The binder, a nanobody, covers a helical face of UPF0358 protein MW0995 from Staphylococcus aureus, where many acidic and a few basic side chains accompany exposed hydrophobic ones. All structures and binding effects described here are computed predictions, not measurements.

Target sequence: MAKQATMKNAALKQLTKDADEILHLIKVQLDNLTLPSCPLYEEVLDTQMFGLQKEVDFAVKLGLVDREDGKQIMLRLEKELSKLHEAFTLV

Starting binder, numbered sequentially rather than by antibody convention: QLQLVESGGGLVQAGGSLRLSCTASGSARYMGWFRQGPGKEREFVAVINTNTGRTYYVDSVKGRFTISRDNAKNTLYLQMNSLKSEDTAVYYCAASNGWIMGDADYWGKGTRVTVSS

Folding the sequences together gives this model.
């Protein structure tokens, strides 16, 4: 019980850290909309989102992260990514 | 409000092929397919980024299913080859501007695929 709770805390902490790194990339782009819109940058973000989703899904399957916590990790990023996509559409 | 209408579902023998279509009333950054088998939770199948064309698949369909899009017709396709009984499900077209793999903003009503042995 104590070892499993420690692993659950570590898994959630690591996933949150990974999510924060992606969130930083999204926010940098949002703060610098004068940068050229580049499909390669969008592909990098999509690849990072895909990788994180697989990490979250793996952690949930192992019981290390509750399904709701995994959902909230992804939702935070999805909201910011949507803002970025809308901003590029308007430019 | 984005509307999604699937078609192309049906009964097919194992090892066969089927192509699903989804007509969209507008555009979204991500379009994809989910499926829900009997007694199972809805699961992600495939997604395409409509701006970049990049695709992602769940591992169980990789190499057998191909997602594609006709931009001029605003239509999403799922080509399903080498079908297995485990592929039996209701298939949903889905769309989102954020990220789609876990959930989506817009859903179709679904089209039923039955794979018989």
């Amino acid at each position: 019980m104590a070892k499993q709770a420690t692993m659950k805390n570590a898994a959630l902490k690591q996933l949150t850290k990974d999510a924060d790194e992606i969130l930083h990339l999204i926010k940098v782009q949002l703060d610098n909309l004068t940068l050229p819109s580049c499909p390669l940058y969008e592909e990098v973000l999509d690849t990072q989102m895909f990788g994180l989703q697989k990490e979250v899904d793996f952690a949930v399957k192992l019981g290390l992260v509750d399904r709701e916590d995994g959902k909230q990790i992804m939702l935070r990023l999805e909201k910011e990514l949507s803002k970025l996509h809308e901003a590029f559409t308007l430019v | 409000q984005l509307q999604l209408v699937e078609s192309g579902g049906g009964l097919v023998q194992a090892g066969g092929s089927l192509r699903l279509s989804c007509t969209a009333s507008g555009s979204a950054r991500y379009m994809g397919w989910f499926r829900q088998g009997p007694g199972k939770e809805r699961e992600f199948v495939a997604v395409i980024n409509t701006n970049t064309g990049r695709t992602y698949y769940v591992d169980s369909v990789k190499g057998r299913f191909t997602i594609s899009r006709d931009n001029a017709k605003n239509t999403l396709y799922l080509q399903m080859n080498s079908l297995k009984s485990e592929d039996t499900a209701v298939y949903y077209c889905a769309a989102s501007n954020g990220w789609i793999m876990g959930d989506a903003d817009y859903w179709g009503k679904g089209t039923r695929v039955t794979v018989s042995s």

Initially, binder Tyr30, Tyr56 and Trp99 gather around target Asp46, while binder Met101, in the third binding loop (CDR3), rests against target Phe50 and Gln53.

## Trial 1: position 101

Introduced into the starting baseline, methionine 101 to glutamate is predicted to impair binding severely. The binder can no longer be placed reliably, perhaps because a carboxylate is costly to bury against target Phe50.

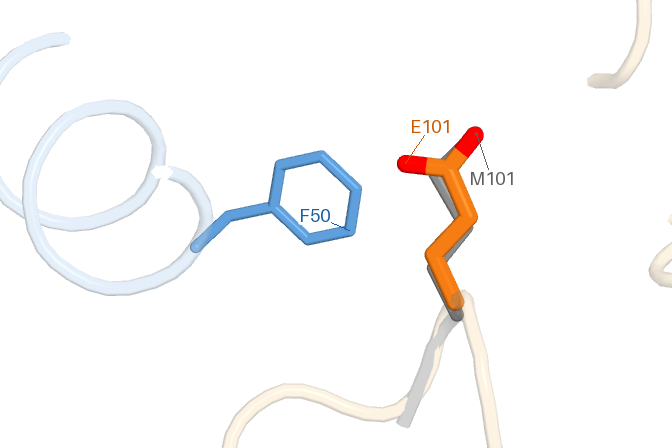
Methionine 101 to glutamate near target Phe50, old binder overlaid on the new pose (old side chain gray, new orange, target blue). These views use one predicted model apiece and draw its polar contacts as dashes; the text follows the consensus of the predictions, so the two can differ.

## Trial 2: position 101

Methionine 101 to tryptophan likely improves predicted binding. The indole keeps target Phe50 and Gln53 and adds a hydrogen bond to Asp57, while binder Phe44 and Val47 also reach Phe50. These gains apparently outweigh packing lost elsewhere, and this becomes the baseline.

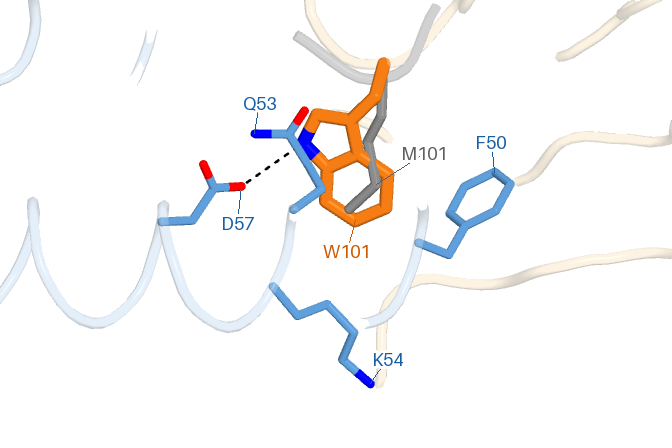
Methionine 101 to tryptophan, with target Phe50, Gln53, Lys54 and Asp57.

## Trial 3: position 102

For glycine 102 to serine, the model gives impaired binding. Glycine has no steady contact, and serine only grazes target Gln53. The binder shifts, parting its Arg29 from target His85 and its Phe44 from target Phe50, which may explain the loss. Glycine stays.

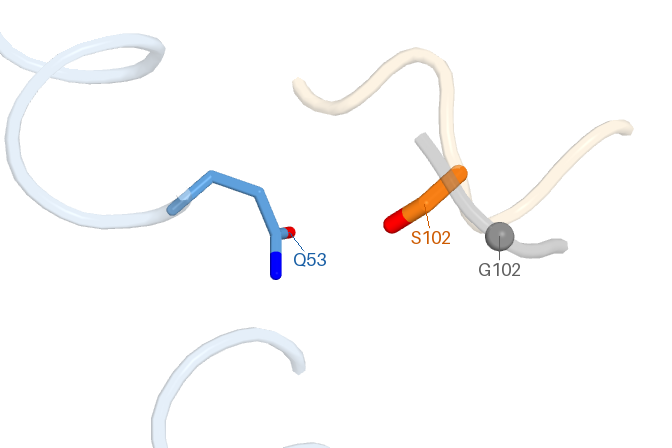
Glycine 102 to serine, with target Gln53.

## Trial 4: position 101

Carrying tryptophan 101 to tyrosine, the binder is predicted to bind less readily. Tyrosine keeps the bond to target Asp57 and reaches Lys71, Met74 and Glu78, but both it and binder Phe44 leave target Phe50, plausibly the greater cost. Tryptophan stays.

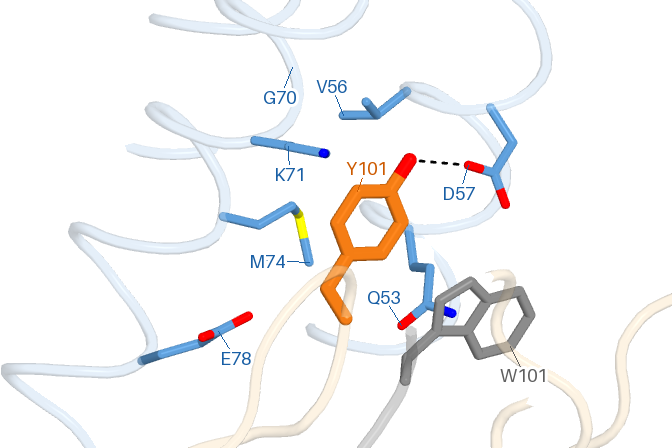
Tryptophan 101 to tyrosine, with target Gln53, Asp57, Lys71, Met74 and Glu78.

## Trial 5: position 54

With arginine 54 to tyrosine, the binder is expected to bind less tightly. A salt bridge to target Glu43 gives way to a hydrogen bond to Thr47, and binder Tyr56 loses target Asp46 and Thr47. Arginine seems better suited to this acidic patch and stays.

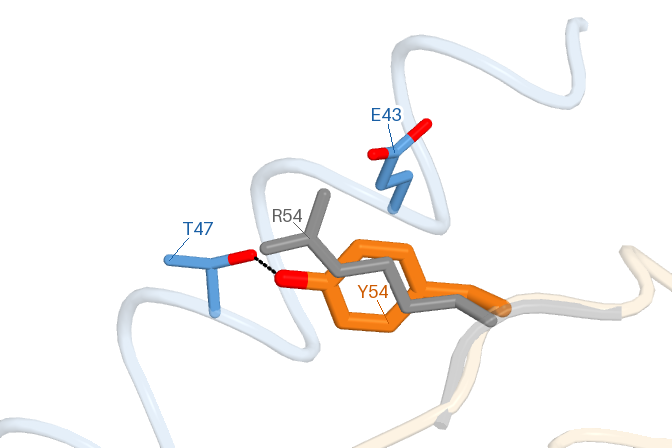
Arginine 54 to tyrosine, with target Glu43 and Thr47.

## Trial 6: positions 100 and 102

Swapped into the baseline together, isoleucine 100 to proline and glycine 102 to serine slightly boost predicted binding. Serine now lies against target Lys71 and Leu75 and hydrogen-bonds to Glu78, although binder Trp101 leaves target Phe50. Proline, like isoleucine, makes no steady contact but may reshape the loop to accommodate serine. Both are carried forward.

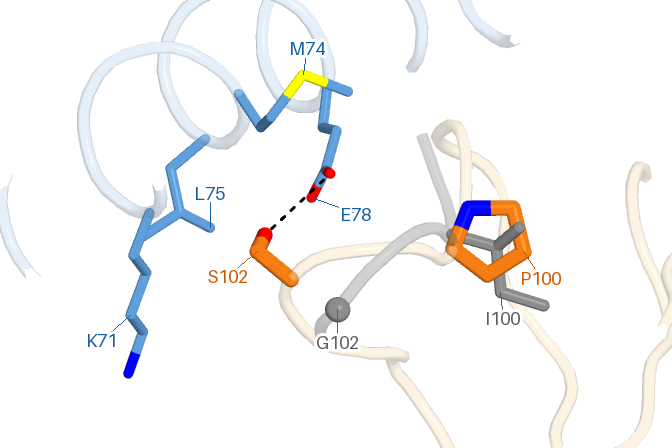
Isoleucine 100 to proline and glycine 102 to serine, overlaid, with target Lys71, Met74, Leu75 and Glu78.

## Trial 7: position 29

For arginine 29 to tyrosine, the prediction is probably worse binding. Packing against target His85 persists, but the salt bridge to Glu42 becomes a hydrogen bond, and binder Asn49 and Asn51 lose their bonds to that glutamate. Positive charge may help here, and arginine stays.

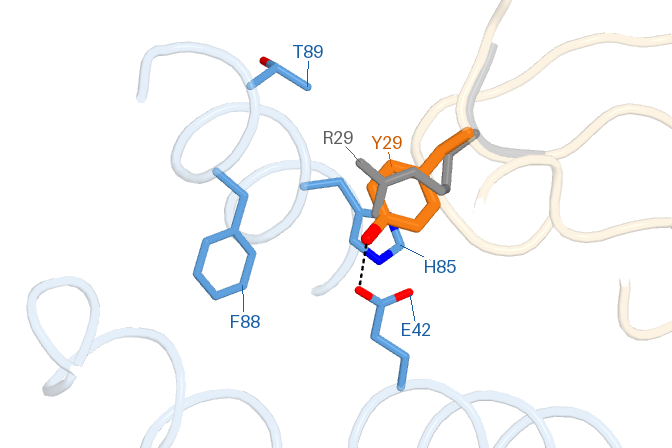
Arginine 29 to tyrosine, with target Glu42, His85, Phe88 and Thr89.

## Trial 8: position 101

Modelling tryptophan 101 to lysine gives greatly impaired binding, with no dependable placement. A flexible, charged chain presumably cannot replace the ring lying against target Gln53, Val56 and Met74. The baseline stands.

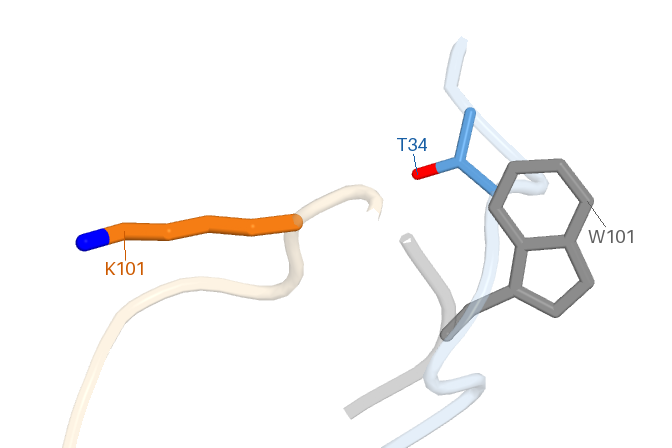
Tryptophan 101 to lysine, overlaid, with target Thr34.

## Trial 9: positions 52 and 99

Carrying threonine 52 to lysine and tryptophan 99 to isoleucine, the binder is predicted to bind far less readily. In the baseline, threonine touches target Glu42 and Glu43, while tryptophan covers Asp46, Met49 and Phe50. The variant has no reliable placement, and neither mutation can be blamed separately. Both are dropped.

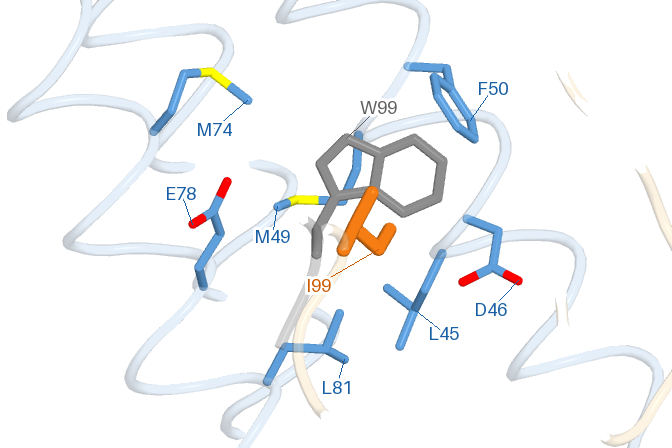
Tryptophan 99 to isoleucine, with target Asp46, Met49, Phe50 and their neighbours.

## Trial 10: position 102

With serine 102 to aspartate, the binder is expected to bind far less tightly. No trustworthy complex emerges. Serine hydrogen-bonds to target Glu78, which a carboxylate would plausibly repel. Serine stays.

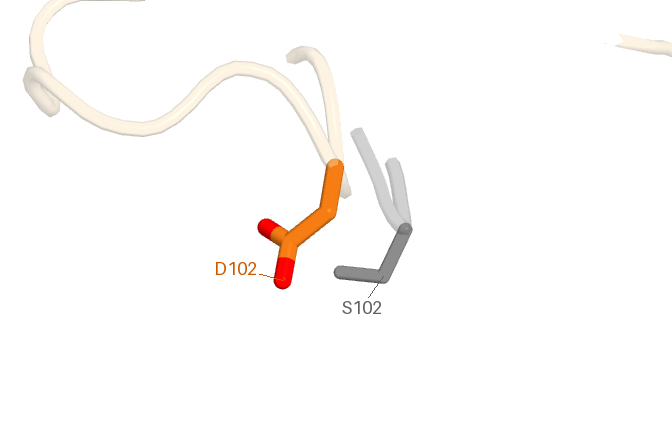
Serine 102 to aspartate, with the old binder overlaid on the new pose.

## Trial 11: position 99

Introduced into the baseline, tryptophan 99 to valine sharply impairs predicted binding. Valine touches target Met49 and Leu81 but loses Asp46, Phe50 and the hydrogen bond to Gln53, and the binder shifts. It appears too small to span this patch, and tryptophan stays.

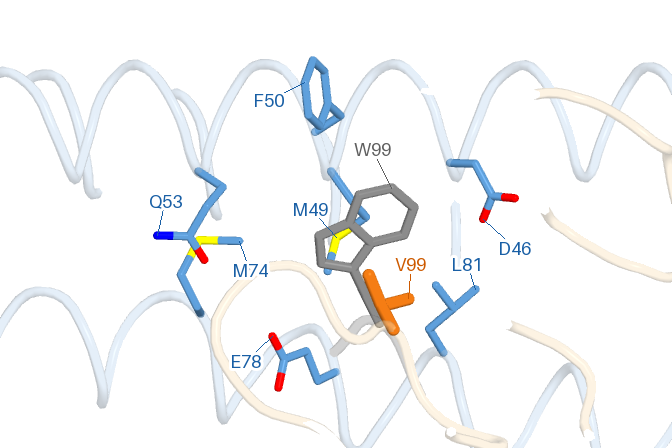
Tryptophan 99 to valine, with target Asp46, Met49, Phe50, Gln53 and Leu81.

## Trial 12: position 102

Serine 102 to glycine likely leaves predicted binding unchanged. Contacts with target Lys71, Leu75 and Glu78 vanish, perhaps offset as binder Arg54 regains its salt bridge and the backbone of binder Trp99 bonds to target Glu78. This hints that the slight gain in trial 6 owes more to proline. The baseline keeps serine.

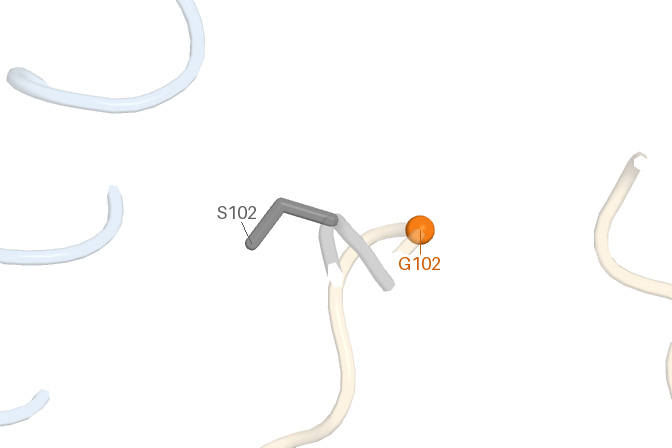
Serine 102 to glycine, with the old binder overlaid on the new pose.

## Trial 13: position 101

For tryptophan 101 to tyrosine, now flanked by binder Pro100 and Ser102, the model gives improved binding. Tyrosine keeps target Gln53 and Met74 and adds a hydrogen bond to Asp57, while binder Arg54 pairs with target Glu43. Unlike in trial 4, tryptophan has already left Phe50 and Asp57, so there may be less to lose. This becomes the baseline.

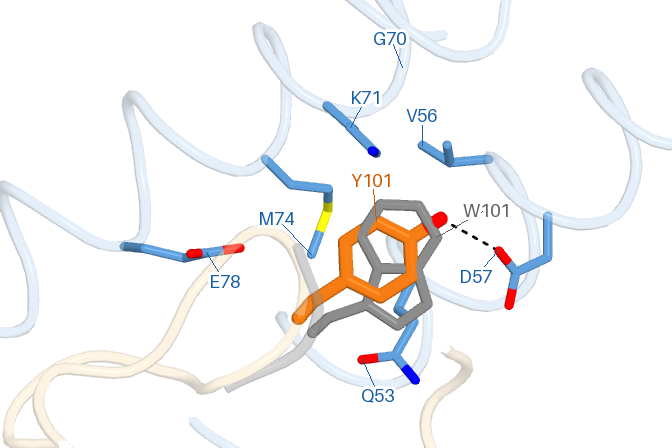
Tryptophan 101 to tyrosine, with target Gln53, Val56, Asp57 and Met74.

## Trial 14: positions 102 and 104

Carrying serine 102 to threonine and alanine 104 to proline, the binder is predicted to bind much as before. Threonine, which also has a hydroxyl, preserves packing with target Lys71 and Leu75 and bonding to Glu78. Position 104 has no steady contact either way. Neither mutation is kept.

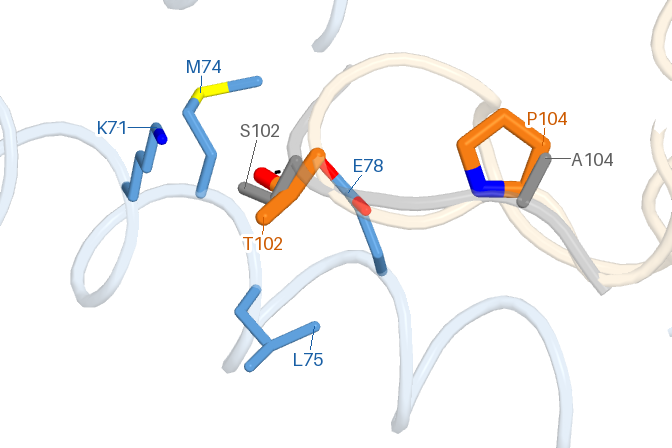
Serine 102 to threonine and alanine 104 to proline, with target Lys71, Met74, Leu75 and Glu78.

## Trial 15: positions 52 and 97

With threonine 52 to arginine and asparagine 97 to lysine, the binder is expected to bind about as tightly. Threonine touches target Glu42 and asparagine only skims the surface, whereas arginine and lysine form salt bridges to target Glu43 and Glu86, respectively. The contacts do not explain the lack of gain. The baseline stands.

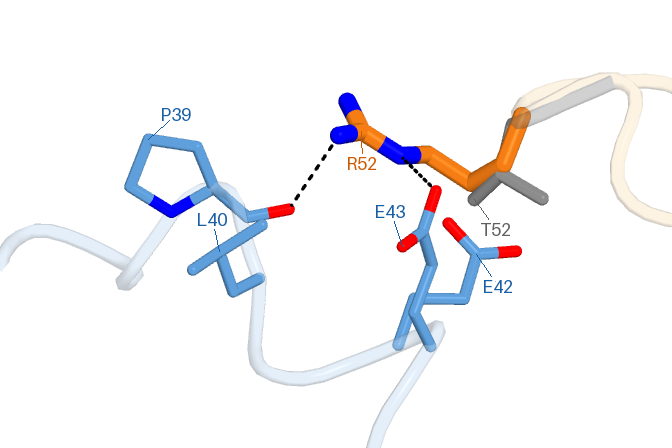
Threonine 52 to arginine, with target Pro39, Leu40, Glu42 and Glu43.

## Trial 16: positions 56 and 101

Swapped in together, tyrosine 56 to asparagine and tyrosine 101 to asparagine severely impair predicted binding, leaving the binder's placement uncertain. The first ring covers target Asp46, Thr47 and Phe50, and the second Gln53, Asp57 and Met74. Asparagine is probably too short to substitute, though the two effects cannot be separated. Both tyrosines stay.

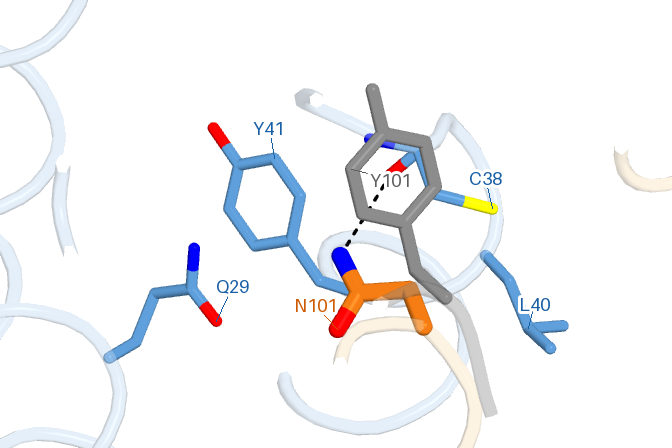
Tyrosine 101 to asparagine, overlaid, with target Gln29, Cys38, Leu40 and Tyr41.

## The resulting design

The best design, from trial 13, combines isoleucine 100 to proline, methionine 101 to tyrosine and glycine 102 to serine. It is predicted to bind far better than the start, through a confidently modelled interface.

Final sequence: QLQLVESGGGLVQAGGSLRLSCTASGSARYMGWFRQGPGKEREFVAVINTNTGRTYYVDSVKGRFTISRDNAKNTLYLQMNSLKSEDTAVYYCAASNGWPYSDADYWGKGTRVTVSS

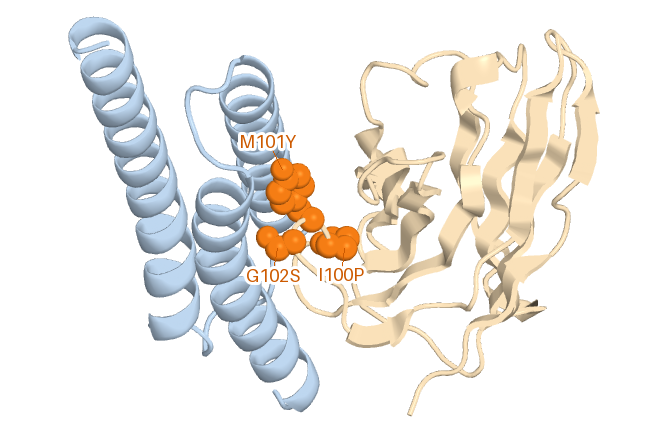
The final complex, target pale blue and binder pale orange, with mutated side chains as orange spheres.

The predictions favor an aromatic core: binder Trp99 over target Asp46, Met49 and Phe50, with binder Tyr56 alongside, and a hydrogen-bonding ring at position 101 near target Gln53 and Asp57. The preferred ring depends on the loop, with tryptophan ahead in the original and tyrosine ahead between Pro100 and Ser102. Alongside Pro100, position 102 tolerates small neutral residues, namely glycine, serine or threonine.

They also favor keeping binder Arg54, and probably Arg29, against target Glu43 and Glu42, although further salt bridges bring no evident gain. The changes to avoid are a smaller aliphatic residue at binder position 99, either charge at 101, aspartate at 102, and removing the rings at 56 and 101 together.